User: How can a small binder cover an exposed patch of methionines and other nonpolar side chains while satisfying the charged groups beside it? The target is a head-tail adaptor protein from the Terrabacteria group.

Target sequence: MLTSDEMEAMRAVQSAAMPDSCTVKRLTVTSDGAGGQTDSWDTSATVNCRLGRLGSSGEERIIADRLAAVTPVLVTLPAGTDVGPHDRIEVDSRTFEVVAVLATGVWETARRVVCVEVQ

Starting minibinder: SSKKELKEEALDEIEDFKEEADDNLEIIDLFMETAKDDKDKKKELKKDKKLVKKIKKKLDKMEKELKKL

Modelled complex:
Amino acid sequence: MLTSDEMEAMRAVQSAAMPDSCTVKRLTVTSDGAGGQTDSWDTSATVNCRLGRLGSSGEERIIADRLAAVTPVLVTLPAGTDVGPHDRIEVDSRTFEVVAVLATGVWETARRVVCVEVQ
Amino acid sequence: SSKKELKEEALDEIEDFKEEADDNLEIIDLFMETAKDDKDKKKELKKDKKLVKKIKKKLDKMEKELKKL
């Protein structure tokens, strides 16, 4: 059985490799009371992250094939980060839209999401 | 779900975590290359690498015991 200290050590390695700061944004649609709507991107988390390339195997390969016309970015976030499809991740002045959250097990060391950059 | 399905699910979780351990080892190796002449940082990274390798061996043992069931 893995101990909590062993899990923390594994997560610490991942956290040390997250040099950037990012903001996770989620769209909120609010009625304005006059028949219109206002959209706002509300901050759901502010965490460290790492930008990278998609790997060449498994789930990452299938997703990359679907996105052939657009270069995807893998964003690695701390374990347990509340992020889902259509959320946006802002790093410096760049904005990324989450396409998929990669599957994780119970012993998650980091949360990995496939994104495309928003122009 | 059946006992067989639960066993296979647990084996899949162990394999996934071994892949995460391998990813961590790659990260540690990159940090060691960046550290080059910083002996204190390299000593700390070697300690981290040893710990991750120990965890991987523990996962191998858990996998073997689970397959016996």

Model: Two binder helices share the task. The first sets Phe17 in the nonpolar patch and polar residues against target Gln14, Thr109 and Arg112; the second covers the target's N-terminal stretch. All structures and outcomes here are computed predictions, not measurements. Each mutant is compared with the parent sequence, the best design so far.

User: Would the K58Y mutant outcompete the parent sequence?

Model: No, it is predicted to lose. Binder Lys58, in helix 2, forms a salt bridge with target Glu6 and a hydrogen bond to the Met1 backbone. Tyrosine has no reliable modelled position, but losing the charge plausibly hurts.

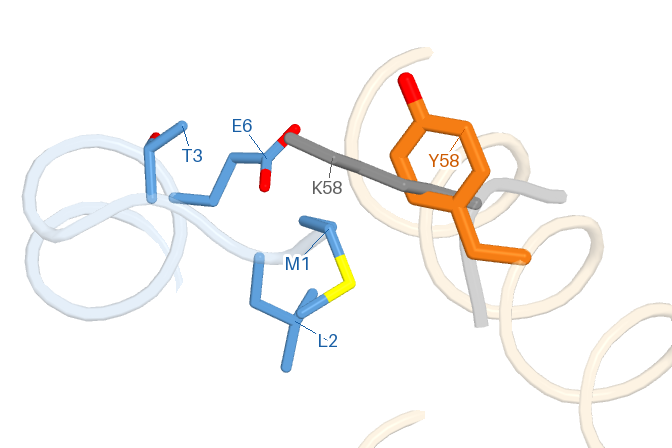
K58Y, with the old side chain gray, the new one orange, and target Met1, Leu2 and Glu6 blue. Here and below, any dashes link polar atoms that lie close in one sampled model; the text goes by what most predictions agree on, which may be fewer bonds.

User: Does F17Y with I27R weaken or strengthen binding?

Model: It weakens predicted binding. Binder Phe17 touches target Leu2, Met7, Met10, Trp107 and Thr109; the more polar tyrosine keeps only Leu2 and Trp107. Further along helix 1, Ile27 rests on target Val13 and Ala17, whereas arginine brings a like charge near target Arg50. Either replacement could be responsible.

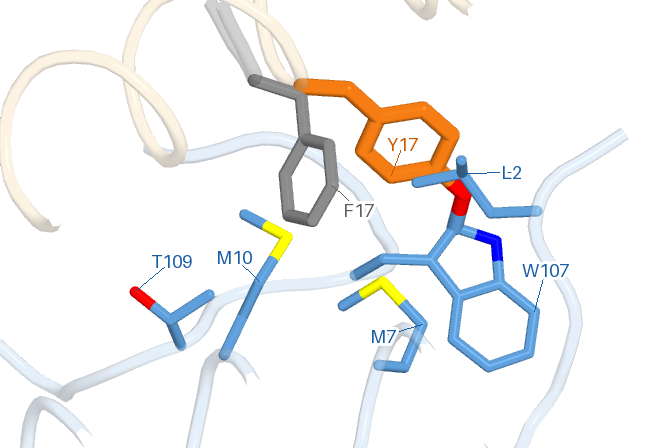
F17Y beside target Leu2, Met7, Met10 and Trp107.

User: Would D23E, N24L, V52I and M62L together be a gain or a loss?

Model: A large predicted loss, with no dependable structure. Binder Asn24 hydrogen-bonds to target Gln14 and the Met10 backbone, which a leucine side chain cannot do. That makes N24L a suspect, though four simultaneous replacements obscure the cause.

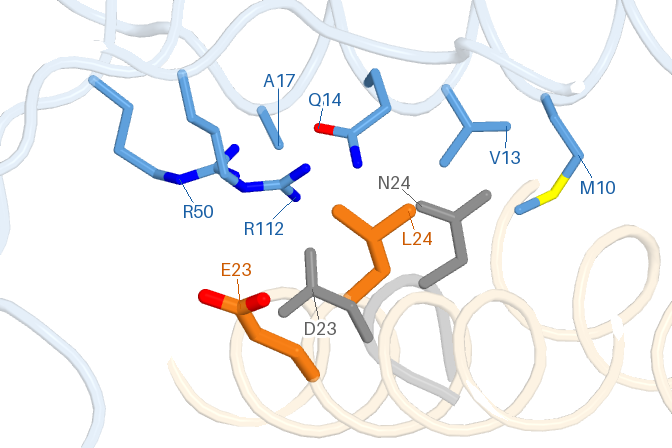
N24L and D23E near target Met10, Gln14 and Arg112.

User: Which way does E20D shift affinity?

Model: Upward, by prediction. In helix 1, the shorter Asp20 gives up a hydrogen bond to the backbone of target Thr109, keeps the one to its side chain, and gains a salt bridge with target Arg112. That charge pairing probably outweighs the lost bond. E20D joins the parent sequence.

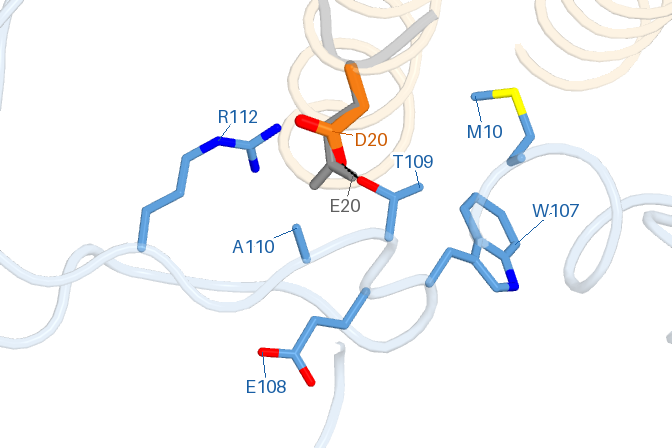
E20D beside target Thr109 and Arg112.

User: Would K58F outcompete this parent sequence?

Model: No, it is expected to lose. The ring touches target Met1 but forfeits lysine's hydrogen bond there and its salt bridge to Glu6. With both aromatics faring worse, this position seems to need its charge.

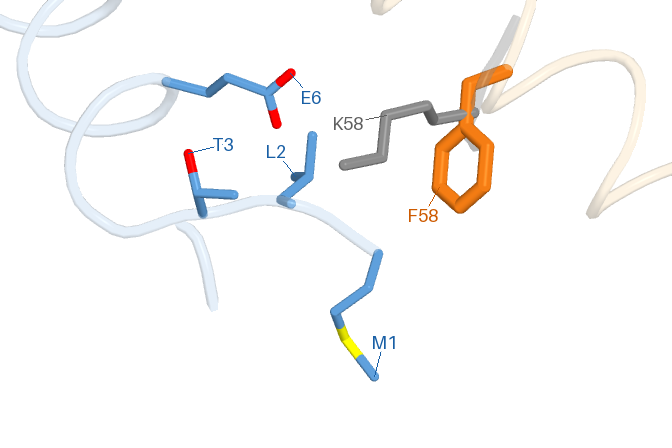
K58F near target Met1 and Glu6.

User: Does D23E with V52I weaken or strengthen binding?

Model: It strengthens modelled binding. The binder's longer Glu23 retains target Gln14 and Arg112 and adds a salt bridge to Arg50. In helix 2, Ile52 lies against target Met10, as valine does. The extra bridge is a plausible reason, although neither replacement is tested alone. Both are carried forward.

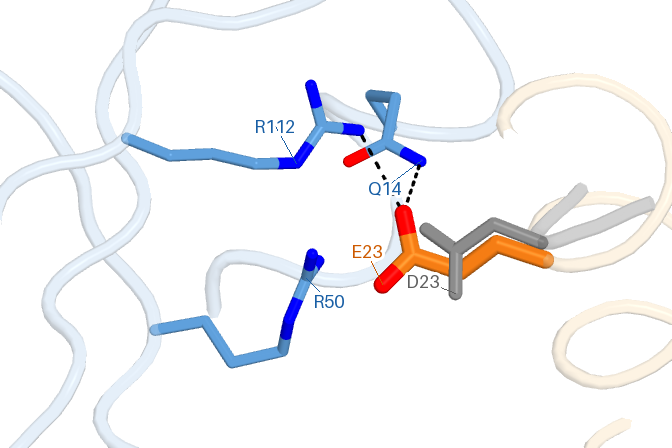
D23E with target Gln14, Arg50 and Arg112.

User: Would E5R be a gain or a loss?

Model: Neither, by prediction. Binder position 5, early in helix 1, makes no lasting target contact with either charge. Glu5 stays.

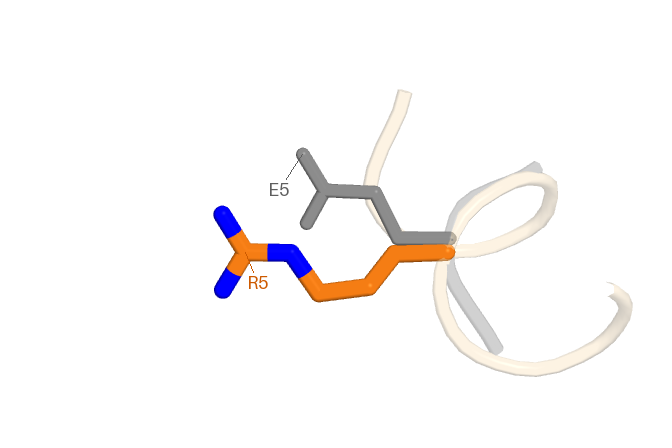
E5R, with no target residue close enough to draw.

User: In which direction do D20W and L59F move affinity?

Model: Predicted affinity drops steeply. Tryptophan cannot reproduce binder Asp20's salt bridge to target Arg112, and phenylalanine may crowd the spot where binder Leu59 meets target Leu2. The mutant's placement is uncertain, so both explanations are tentative.

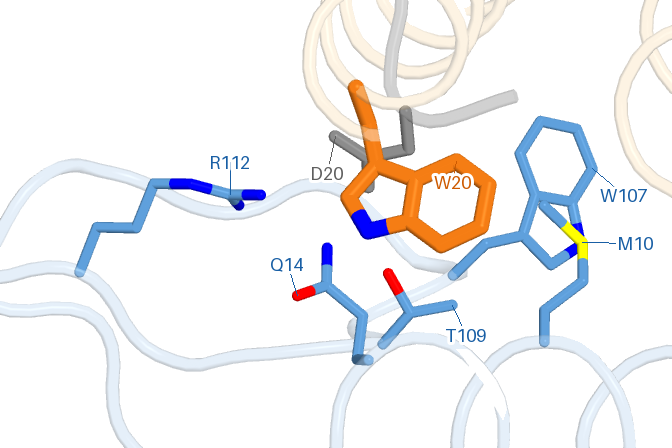
D20W near target Thr109 and Arg112.

User: Would a mutant with E13D and I52Y outcompete the parent sequence?

Model: No, it is predicted to lose badly. Binder Glu13 touches target Gly105, and binder Ile52 sits against target Met10. Tyrosine may be too bulky there, but no reliable structure emerges, and the shorter Asp13 could also contribute.

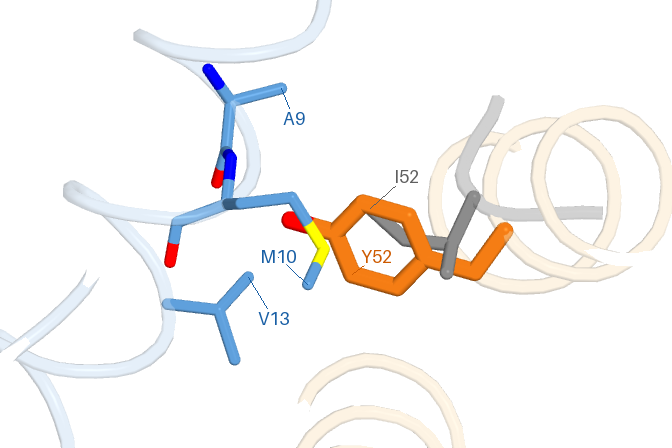
I52Y beside target Ala9, Met10 and Val13.

User: Does L6A weaken or strengthen binding?

Model: Neither; computed binding holds steady. Neither side chain at this helix 1 position consistently reaches the target, and Leu6 is retained.

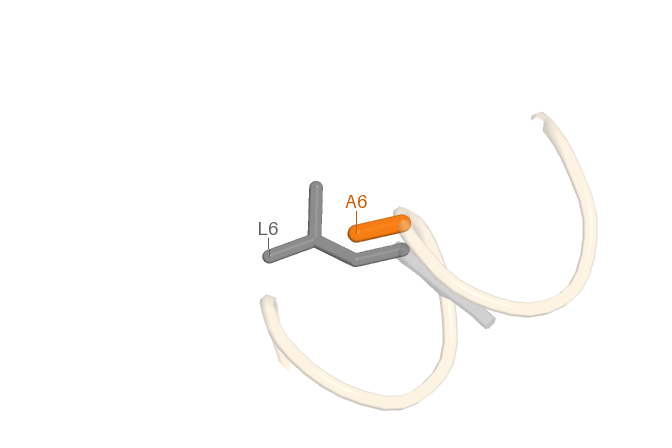
L6A, with no target residue nearby.

User: Would E23D with F31L be a gain or a loss?

Model: A large predicted loss. Shortening binder Glu23 removes the bridge to target Arg50. Binder Phe31 covers target Ala16 and Ala17, while leucine only grazes Ala16. Both positions may need the longer reach, though their shares cannot be separated.

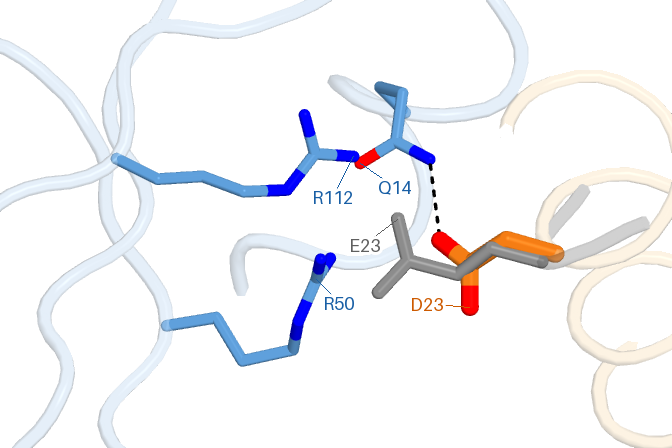
E23D with target Gln14, Arg50 and Arg112.

User: Which way do K4E, E13I, D16R and F17L together shift affinity?

Model: Affinity is expected to rise. All four lie in helix 1. Ile13 trades glutamate's contact with target Gly105 for nonpolar packing against Met1 and Trp107. Binder Arg16 newly reaches target Ala103, while position 4 still has no steady contact. Binder Leu17 keeps only target Leu2 and Met7, so the new packing nearby may compensate for the smaller side chain. No single replacement can be credited, and all enter the parent sequence.

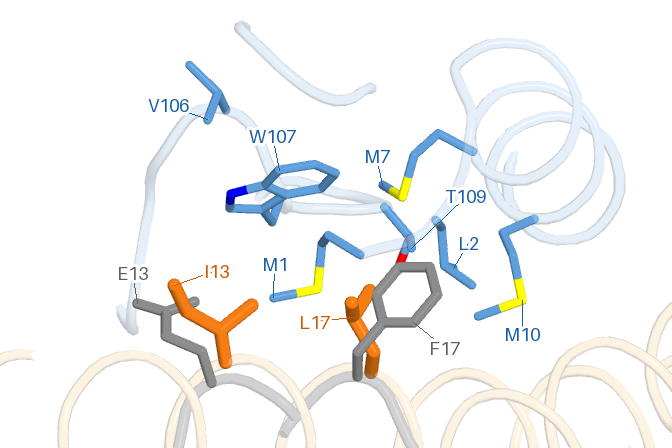
F17L and E13I near target Met1, Leu2, Met7 and Trp107.

User: Would M62Q outcompete that sequence?

Model: Plausibly not; they are predicted to be evenly matched. In helix 2, glutamine keeps methionine's contact with target Met1 and adds a hydrogen bond to its backbone. The cost of taking an amide out of water may cancel the benefit. Met62 stays.

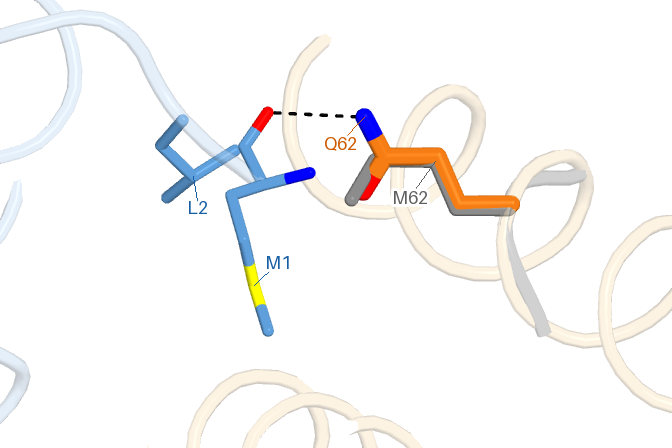
M62Q beside target Met1 and Leu2.

User: Does N24K weaken or strengthen binding?

Model: It greatly weakens predicted binding. Binder Asn24 nestles against target Val13 while hydrogen-bonding to Gln14 and the Met10 backbone. Lysine cannot be placed with confidence; its long, charged side chain probably fits poorly where a compact amide serves both partners.

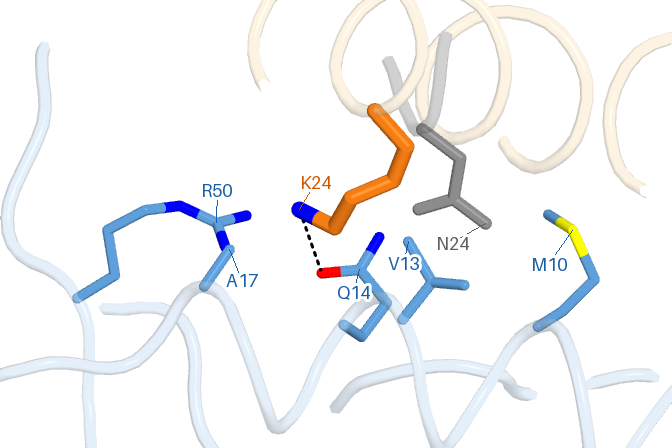
N24K near target Met10, Val13 and Gln14.

User: Would A21Y with I27F be a gain or a loss?

Model: A predicted loss. Binder Ala21 sits against target Met10, which tyrosine scarcely brushes. Binder Phe27 keeps target Val13 and Ala17 and adds Arg50, but binder Ile13, Arg16 and Leu17 each lose contact with a partner. The added bulk may shift helix 1, outweighing contacts gained by helix 2.

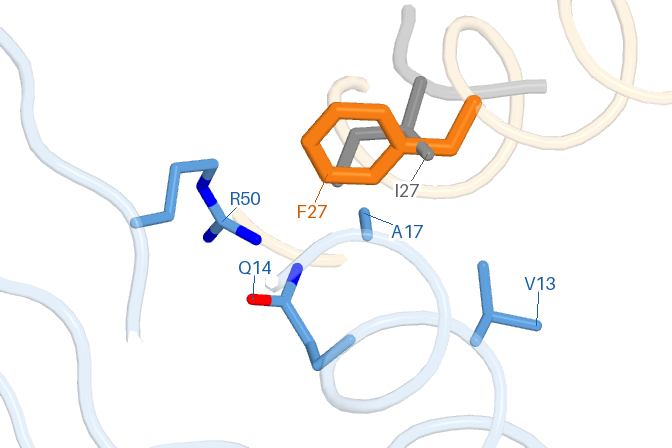
I27F beside target Val13, Ala17 and Arg50.

User: In which direction do L17M and M62F move affinity?

Model: Downward, by prediction. Binder Met17 loses target Leu2 while gaining Met10, Trp107 and Thr109, and binder Phe62 still touches target Met1. Meanwhile, binder Ile13 and Arg16 lose target Met1 and Ala103, respectively. These mixed changes do not clearly explain the drop.

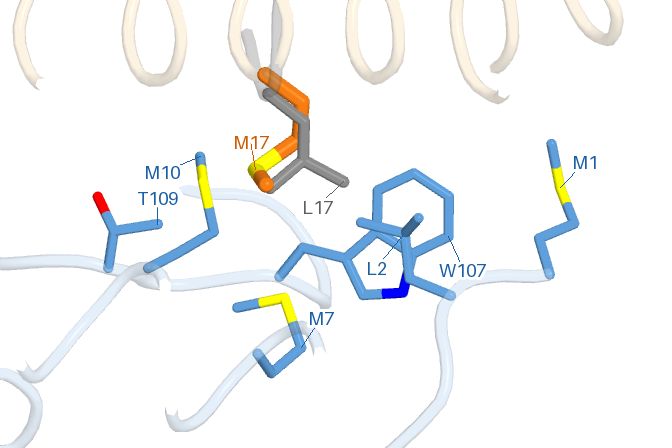
L17M among target Leu2, Met7, Met10 and Trp107.

User: Which design is best overall?

Model: The one carrying K4E, E13I, D16R, F17L, E20D, D23E and V52I. It is predicted to bind far better than the start, with a confidently modelled interface.

Final sequence: SSKEELKEEALDIIERLKEDADENLEIIDLFMETAKDDKDKKKELKKDKKLIKKIKKKLDKMEKELKKL

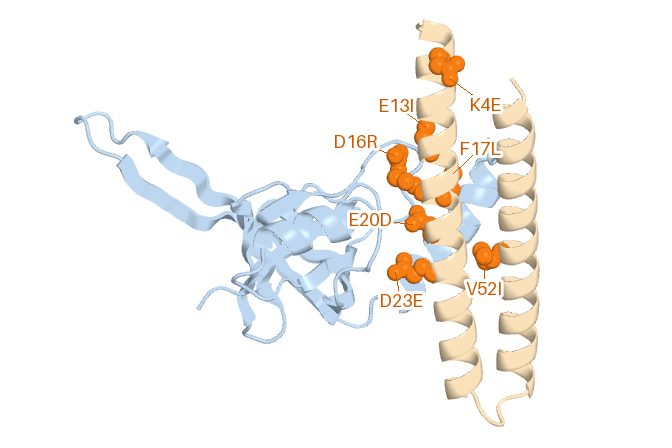
The final complex, with the target pale blue, the binder pale orange, and side chains that differ from the start as orange spheres.

User: What does this target want from a binder?

Model: The predictions favor polar side chains of well-matched length: binder Asp20 for target Thr109 and Arg112, binder Glu23 for target Gln14, Arg50 and Arg112, binder Asn24 for target Gln14 and the Met10 backbone, and binder Lys58 for target Glu6.

Around these, they favor nonpolar packing. Binder Ile13, Leu17, Ile55 and Leu59 cover the target's N-terminal patch, binder Ala21 and Ile52 meet target Met10, and binder Ile27, Ile28 and Phe31 cover target Val13, Ala16 and Ala17. Binder positions 5, 6 and 62 tolerate the single replacements tried.

They disfavor lysine at binder position 24 and aromatics at 58. Less certainly, since the replacements come in combinations, they argue against large rings at 20, 21 and 52, shorter side chains at 23 and 31, and positive charge beside target Arg50.